# Substitutions in a nanobody against a Micrococcales acyltransferase

The target, an acyltransferase from Micrococcales or possibly one domain of it: MEHRAPVFQNEGTIHFGDRAEFSGAEARSFIRAIGGAVIEVGNRSYMNSGVTLTAVERIVIGDDVKLGSFVAISDYGSHELFAGSGIVRAPVVIGNNVWIGRGSFVMPGVTIGDNSVIGAGSVVTKDIPANSVAFGSPARVTKTLPETSAPRR

The starting nanobody binder: QVQLVESGGGSVQAGGSLRLSCAASGSSIRLFAMAWFRQAPGKGREGVAVISDKTYYADAVKGRFTISQDNAKNTLYLQMNSLKPEDTAMYYCAADARTGLVSLLFPPETYKYWGQGTQVTVSS

Structure prediction before any mutation:
């Protein structure tokens, strides 16, 4: 089956670790580092179809991460909340061994701790602790997982 | 989300050395800019040293202090040599996802995550 590569727009730094994998079966992913921004994706991490990573400052994704189809991660908002407030810009960090379910959004400034799972269709507006399952719009922690250093299979 | 716990503080005579440690959990410190701050009694917090893609130091500690990290142990260190009484302060470990401009890495308001601090006292 044909595999469509991500579309890259790199005005900064985009780096993928060893054995990072991509799927374009449903749609191509878009990975954009704008204006000197940094995007890093760790070893053995996987991006399914139609994933969007858009950075104006920094998005960093750890090792053994799985991003479901149509997950979107941005470190900035498109509009001011009110006149003179400025556009929200804040780096995003996704820890190691994190699963982010299909169709989820990760908002600027969020850190998702290691080993956490984000349910499909979630909107993550605040930090998620390590070893947690979170779901919803806005995402809320619903379960604590046992601590582990081993990747999920 | 990152939890930070400092250790290694104590009392030492001027000219002595101490090594501070900051154990991190919840996330890998390699994903962050990591820093040491200090606060003397009656003063604000001031940046001491920062490590991200490079190391940076406050002028008052250059040549005497060395910041380093061990990513396998998820631990940040501050080696403090040739200590002076004016180095007496509560020392804090801090982390933030921003990297880049040095002017952004020294202000304490840049940093999202903080430890509780460890006391360093240098007597003459």

The site combines the target's strand residues Arg58, Val60 and Val93 with loops carrying Glu57, Asp63, Asn96, Asp114 and Asp127. The binder meets it mainly through CDR1 and CDR3. Numbering is sequential along each chain, not by an antibody scheme.

All structures and binding effects here are computed, and only experiments could confirm them. Each design modifies the binder and is compared with the incumbent, the best design so far.

## L31N

The binder's Leu31, in CDR1, packs against target Val60 and Val93, and its backbone hydrogen-bonds to target Arg58. Probably, L31N leaves the binder holding the target far less tightly. No reliable pose emerges. Asparagine is shorter and polar, which likely makes it a poor partner for valines.

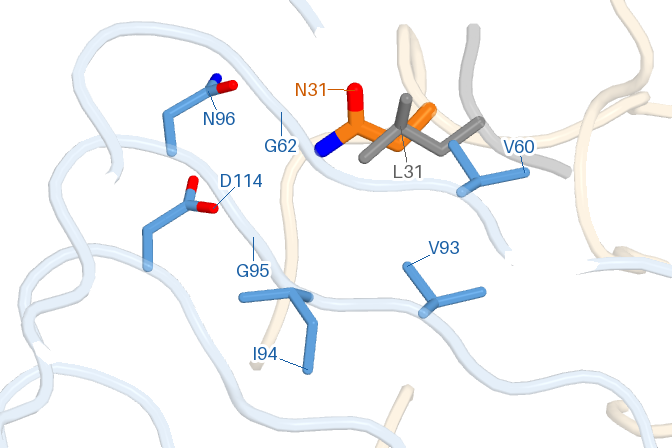
L31N near target Val60, Val93 and Gly95, with the old side chain gray, the new one orange and target residues blue. The close-ups each come from a single predicted structure, whose polar contacts are dashed; a bond that most other predictions lack is treated as absent in the text.

## G26T and A97V

The binder's Gly26, in CDR1, shares a backbone hydrogen bond with target Asp114. Its Ala97, in CDR3, rests on target Pro91 and bonds through its backbone to target Arg58. Incorporating G26T and A97V is predicted to reduce affinity sharply. The complex has no dependable pose. Either branched side chain might crowd a close backbone contact.

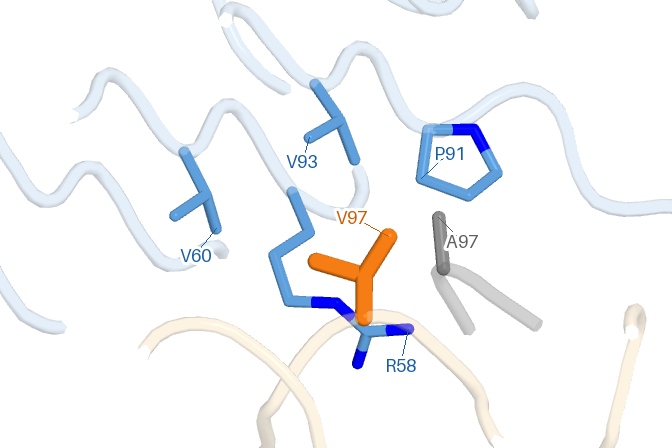
A97V near target Arg58, Pro91 and Val93.

## L31V and R98Y

L31V shortens the side chain lying on the target's valines. R98Y replaces a CDR3 arginine that forms a salt bridge with target Glu57 and packs on target Pro91. The modelled interaction with this variant suffers badly. Its placement is uncertain, and either lost reach or lost charge could be responsible.

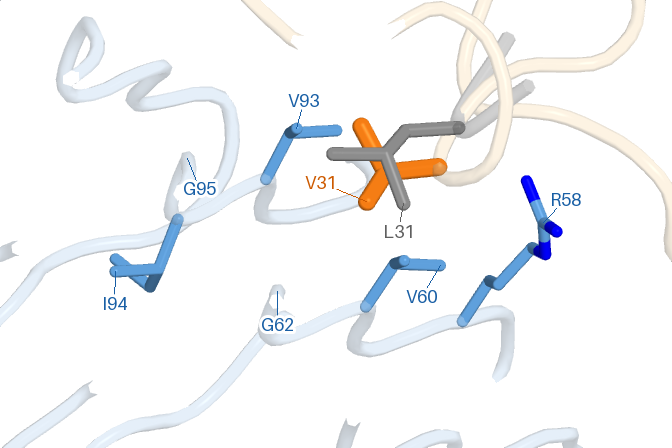
L31V near target Val60, Val93 and Ile94.

## L31G

This design removes the Leu31 side chain that covers target Val60 and Val93. If L31G were made, binding would probably be severely compromised. No trustworthy pose results. Glycine can still make backbone hydrogen bonds, so lost packing or added loop flexibility is the likelier cause.

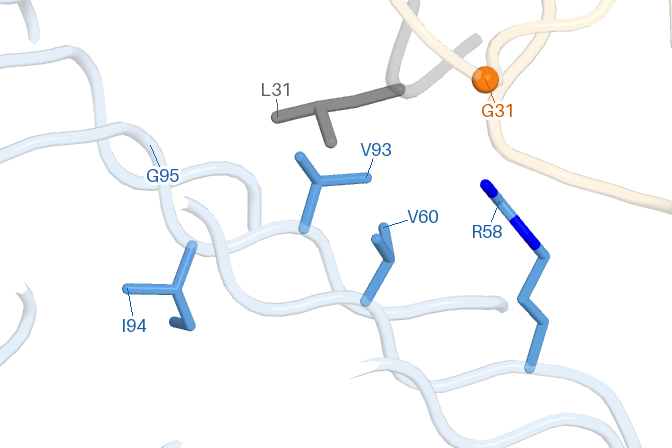
L31G overlaid on the incumbent's pose, near target Val60 and Val93.

## S28I and L31A

The binder's Ser28, in CDR1, hydrogen-bonds to target Asn96, while Leu31 lies on the target's valines. Together, S28I and L31A greatly weaken predicted binding. The binder finds no convincing position. A hydroxyl and most of a hydrophobic side chain disappear at once, so their costs cannot be separated.

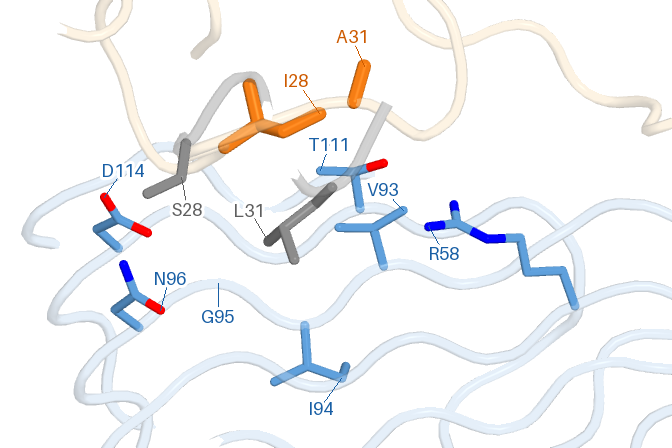
S28I and L31A overlaid on the incumbent's pose, near target Val93, Asn96 and Asp114.

## A97Q

The binder's Ala97 sets its methyl group against target Pro91. Probably, A97Q leaves the binder attached much more loosely. The pose becomes unreliable. As with valine earlier, the side chain grows, suggesting that this position has little spare room.

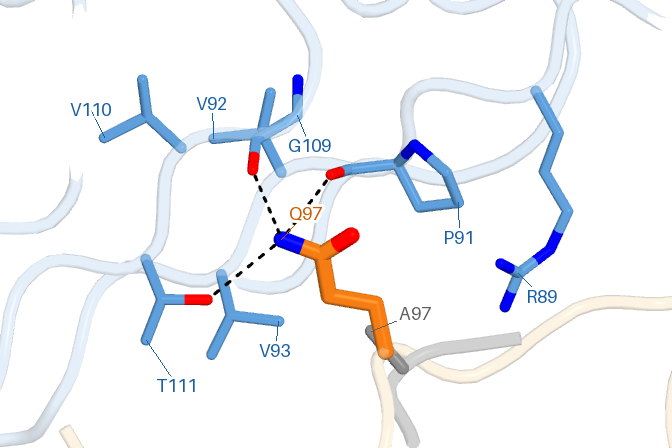
A97Q near target Pro91, Val93 and Thr111.

## L31Q

L31Q places an amide where Leu31 meets target Val60 and Val93. Incorporating it is expected to reduce affinity steeply. No credible pose appears. Glutamine has more reach than asparagine yet also fares poorly, which points to a need for nonpolar contact.

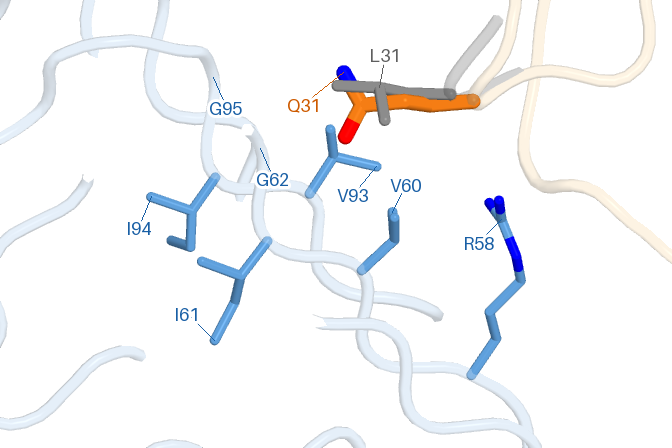
L31Q overlaid on the incumbent's pose, near target Val60, Val93 and Gly95.

## L31R and Y113L

Besides changing Leu31 on the target's valines, this design replaces the binder's Tyr113, a CDR3 residue that hydrogen-bonds to target Thr111 and Asp127. The predicted interaction with the L31R, Y113L variant suffers heavily. Its pose is unresolved. Both a charge on the nonpolar patch and the missing tyrosine hydroxyl are plausible penalties.

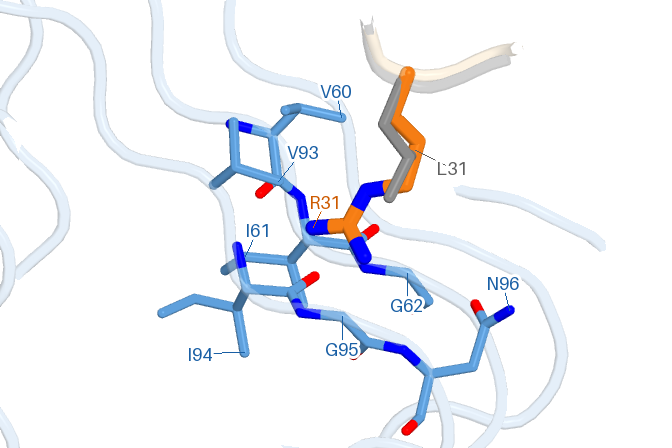
L31R overlaid on the incumbent's pose, near target Val60, Val93 and Asn96.

## G100S

The binder's Gly100, in CDR3, has no consistent contact with the target. If G100S were made, binding would probably be improved, and this design becomes the incumbent.

Ser100 only grazes target Arg58, but contacts change elsewhere. The binder's Asp53, in CDR2, and Asp96, in CDR3, gain salt bridges to target Arg58 and Arg89 respectively, and Leu31 gains packing on target Gly95. Ala97 loses its backbone bond, and Arg98 loses its contacts with target Glu57 and Pro91. Serine is less flexible than glycine, so it may act by reshaping the loop.

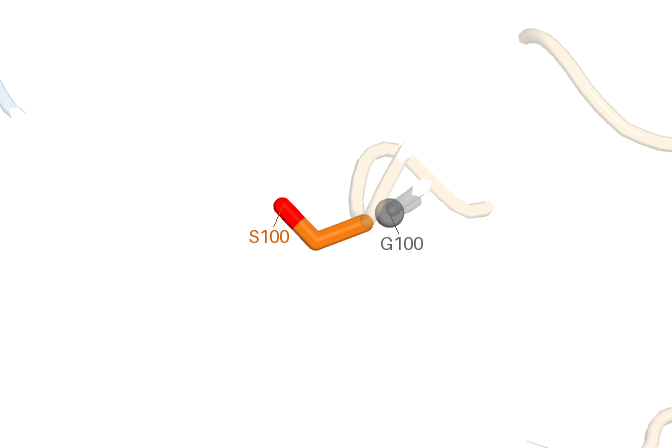
G100S, with no target residue close enough to be drawn.

## S27H

The binder's Ser27, in CDR1, brushes target Gly113 and Asp114. S27H strengthens computed binding and joins G100S in the incumbent. His27 packs on target Thr111, and neighboring Ser28 gains a hydrogen bond to target Asp114, although the binder's Leu104 loses contact with target Arg89. The ring may add contact surface while helping to position Ser28.

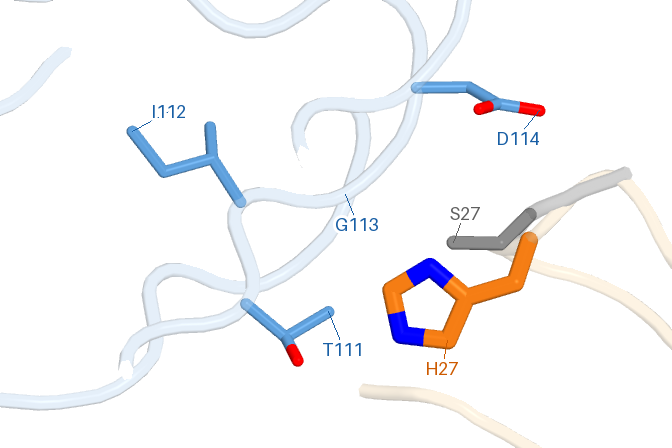
S27H near target Thr111, Gly113 and Asp114.

## L31I and D96E

The binder's Leu31 now packs on target Val60, Gly62 and Gly95, and its Asp96 pairs with target Arg89. Probably, L31I with D96E leaves the binder gripping the target far more weakly. No pose can be trusted. Both substitutions preserve chemical character, so shape or length likely matters at one position or both.

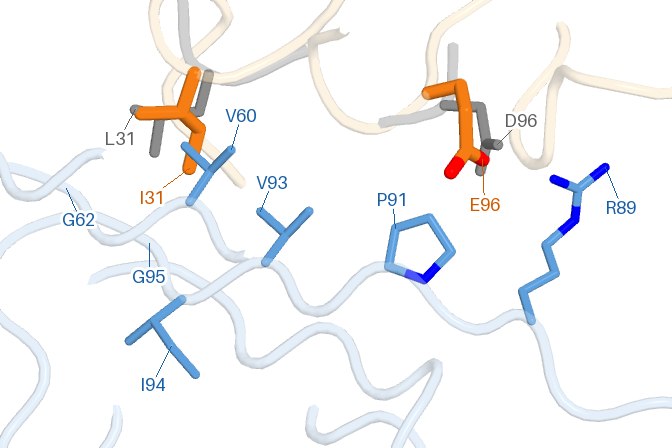
L31I and D96E near target Val60, Gly95 and Arg89.

## T99S and L101D

In the binder's CDR3, Thr99 lightly touches target Arg58 and Arg89, while Leu101 has no stable target contact. Incorporating T99S and L101D is predicted to boost affinity, and both pass into the incumbent. Ser99 just skims target Arg58, and Asp101 makes no lasting contact. The contacts do not explain the gain, and neither substitution can be credited alone.

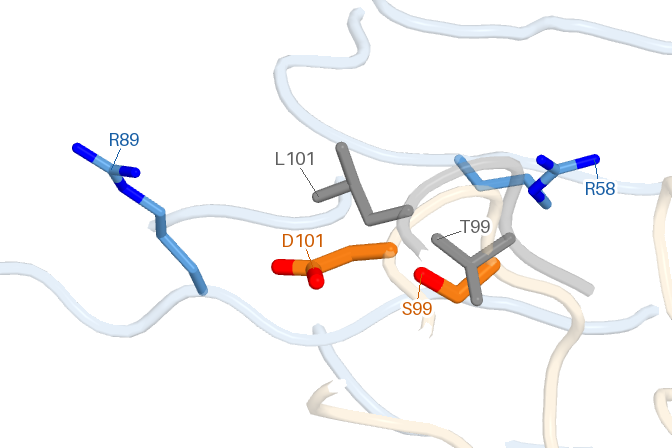
T99S and L101D near target Arg58 and Arg89.

## G26L and F32Y

In CDR1, the binder's Gly26 holds its backbone bond to target Asp114, and Phe32 packs on target Val93 and Thr111. The modelled interaction with the G26L, F32Y variant suffers.

Leu26 packs on target Ala130 and Glu147 but lacks the backbone bond, while Tyr32 keeps the same partners as phenylalanine. The binder's Asp96, Ala97 and Arg98 gain polar contacts with target Arg89. The lost bond may outweigh these additions, though the tyrosine could also carry a cost.

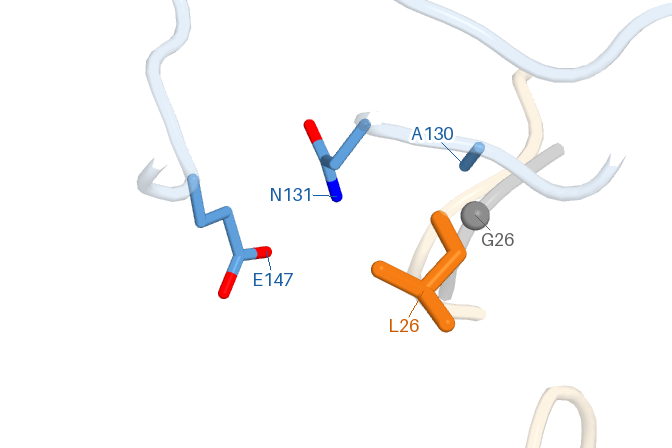
G26L near target Ala130, Asn131 and Glu147.

## G26L and K112S

This design changes Gly26, the backbone partner of target Asp114, along with the binder's Lys112 in CDR3. The lysine packs and forms a salt bridge with target Asp127, and hydrogen-bonds to target Thr111 and the backbone of Gly109. If G26L and K112S were made, binding would probably be badly compromised.

Leu26 again trades its bond for packing on target Ala130, and Ser112 has no persistent contact. The drop exceeds that of the previous G26L design, suggesting that the lysine's network matters.

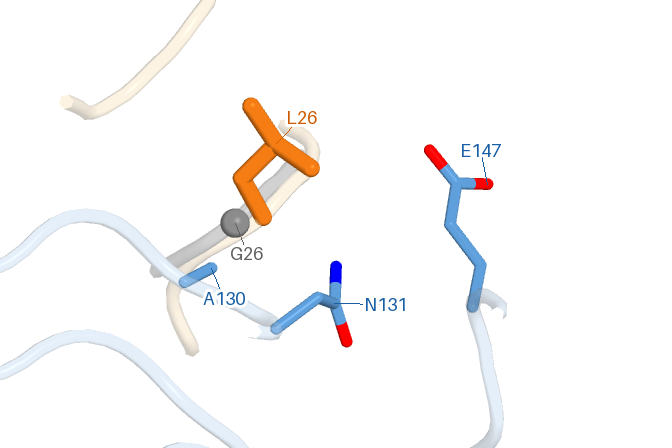
G26L near target Ala130, Asn131 and Glu147.

## S99E

The binder's Ser99 makes only glancing contact with target Arg58. S99E markedly weakens predicted binding. Glu99 forms a salt bridge with target Arg89 but also sits close to target Glu57. Repulsion between the two acids likely outweighs the new pairing.

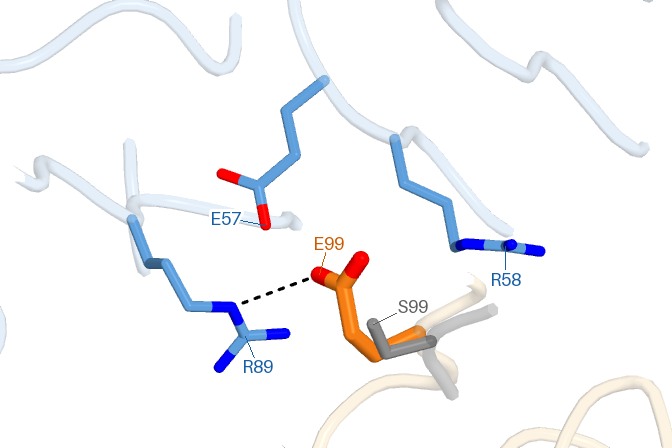
S99E near target Glu57, Arg58 and Arg89.

## L31Y and S100G

The binder's Leu31 lies on target Val60, Gly62 and Gly95, and its Ser100 grazes target Arg58. Probably, L31Y with the reversion S100G leaves the binder much less tightly bound.

The pose shifts. Tyr31 keeps target Val60 and Gly62, loses Gly95 and bonds through its backbone to Arg58, while Gly100 makes a backbone bond to target Glu57. The binder's His27 and Glu109 gain contacts, but Ser28 loses its backbone bond to target Asp114 and Phe32 leaves target Thr111. The bulky ring may displace CDR1, and undoing G100S may add to the loss.

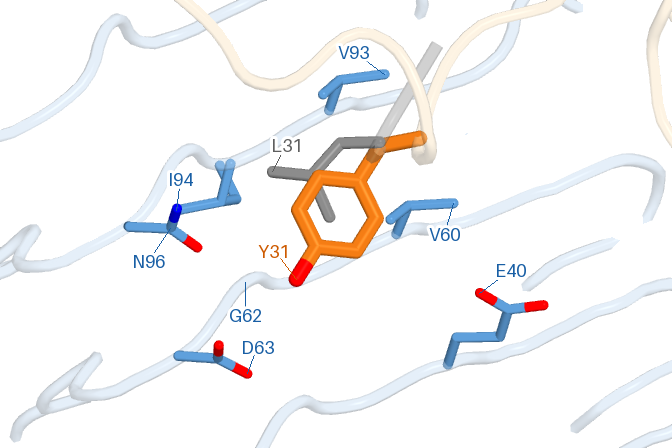
L31Y near target Val60, Gly62 and Val93.

## D53Q and S99D

The binder's Asp53 forms a salt bridge with target Arg58, which Ser99 also brushes. Incorporating D53Q and S99D is expected to reduce affinity greatly. Gln53 hydrogen-bonds to target Glu40 instead, and Asp99 lies near target Glu57. The repulsion echoes S99E, though the lost salt bridge may contribute too.

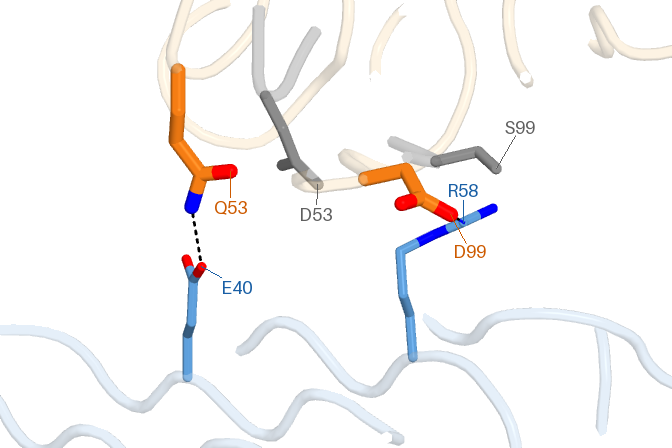
D53Q and S99D near target Glu40 and Arg58.

## S28M

The binder's Ser28 hydrogen-bonds to target Asn96 and Asp114, and its backbone also bonds to Asp114. The computed interaction with the S28M variant suffers severely. No well-defined pose remains. Methionine, like isoleucine earlier, is larger and lacks the hydroxyl that this polar spot appears to need.

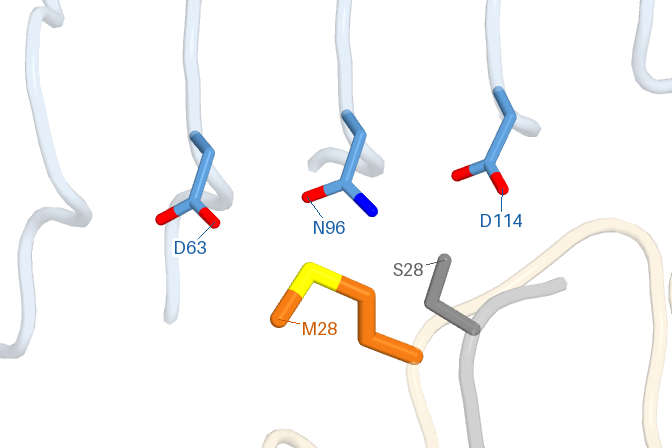
S28M near target Asp63, Asn96 and Asp114.

## What the predictions favor

The best design overall carries S27H, T99S, G100S and L101D. It is predicted to bind far better than the starting nanobody, with a confidently modelled interface.

Its sequence: QVQLVESGGGSVQAGGSLRLSCAASGHSIRLFAMAWFRQAPGKGREGVAVISDKTYYADAVKGRFTISQDNAKNTLYLQMNSLKPEDTAMYYCAADARSSDVSLLFPPETYKYWGQGTQVTVSS

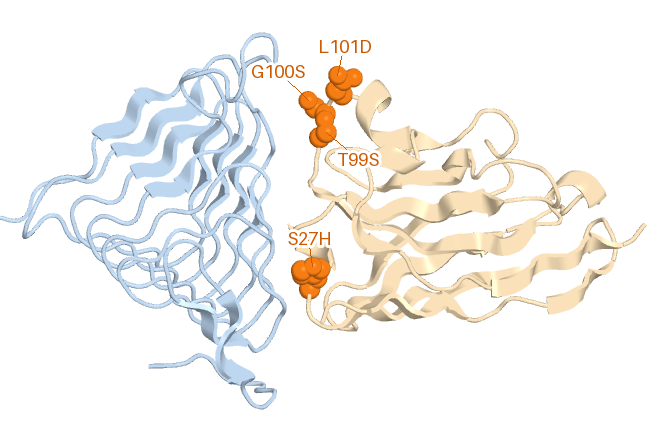
The final complex, with the target pale blue, the binder pale orange and side chains that differ from the start as orange spheres.

In the binder's CDR1, the predictions favor leucine at 31 against target Val60, Gly62 and Gly95. Every replacement fares much worse, although only asparagine, glycine and glutamine are tested alone. Around it, they favor a small hydrogen-bonding serine at 28 for target Asn96 and Asp114, and glycine at 26 for the backbone bond to Asp114. Histidine suits position 27, though its packing is not a steady feature of the final interface. The binder's Arg30, never varied, pairs with target Asp63, and its Phe32 covers target Val93 and Thr111.

In CDR2 and CDR3, the favored binder keeps Asp53 and Arg98 against target Arg58, a small Ala97 on target Pro91, and Lys112 and Tyr113 at target Thr111 and Asp127. Apart from Ala97, these positions change only in paired substitutions, so their individual importance is less certain. Serine at 100 seems to help indirectly, and Ser99 and Asp101 are supported only as a pair.

The predictions argue against polar or tiny side chains at binder position 31, added bulk at 28, 97 and probably 26, and an acid at 99, where target Glu57 lies close by.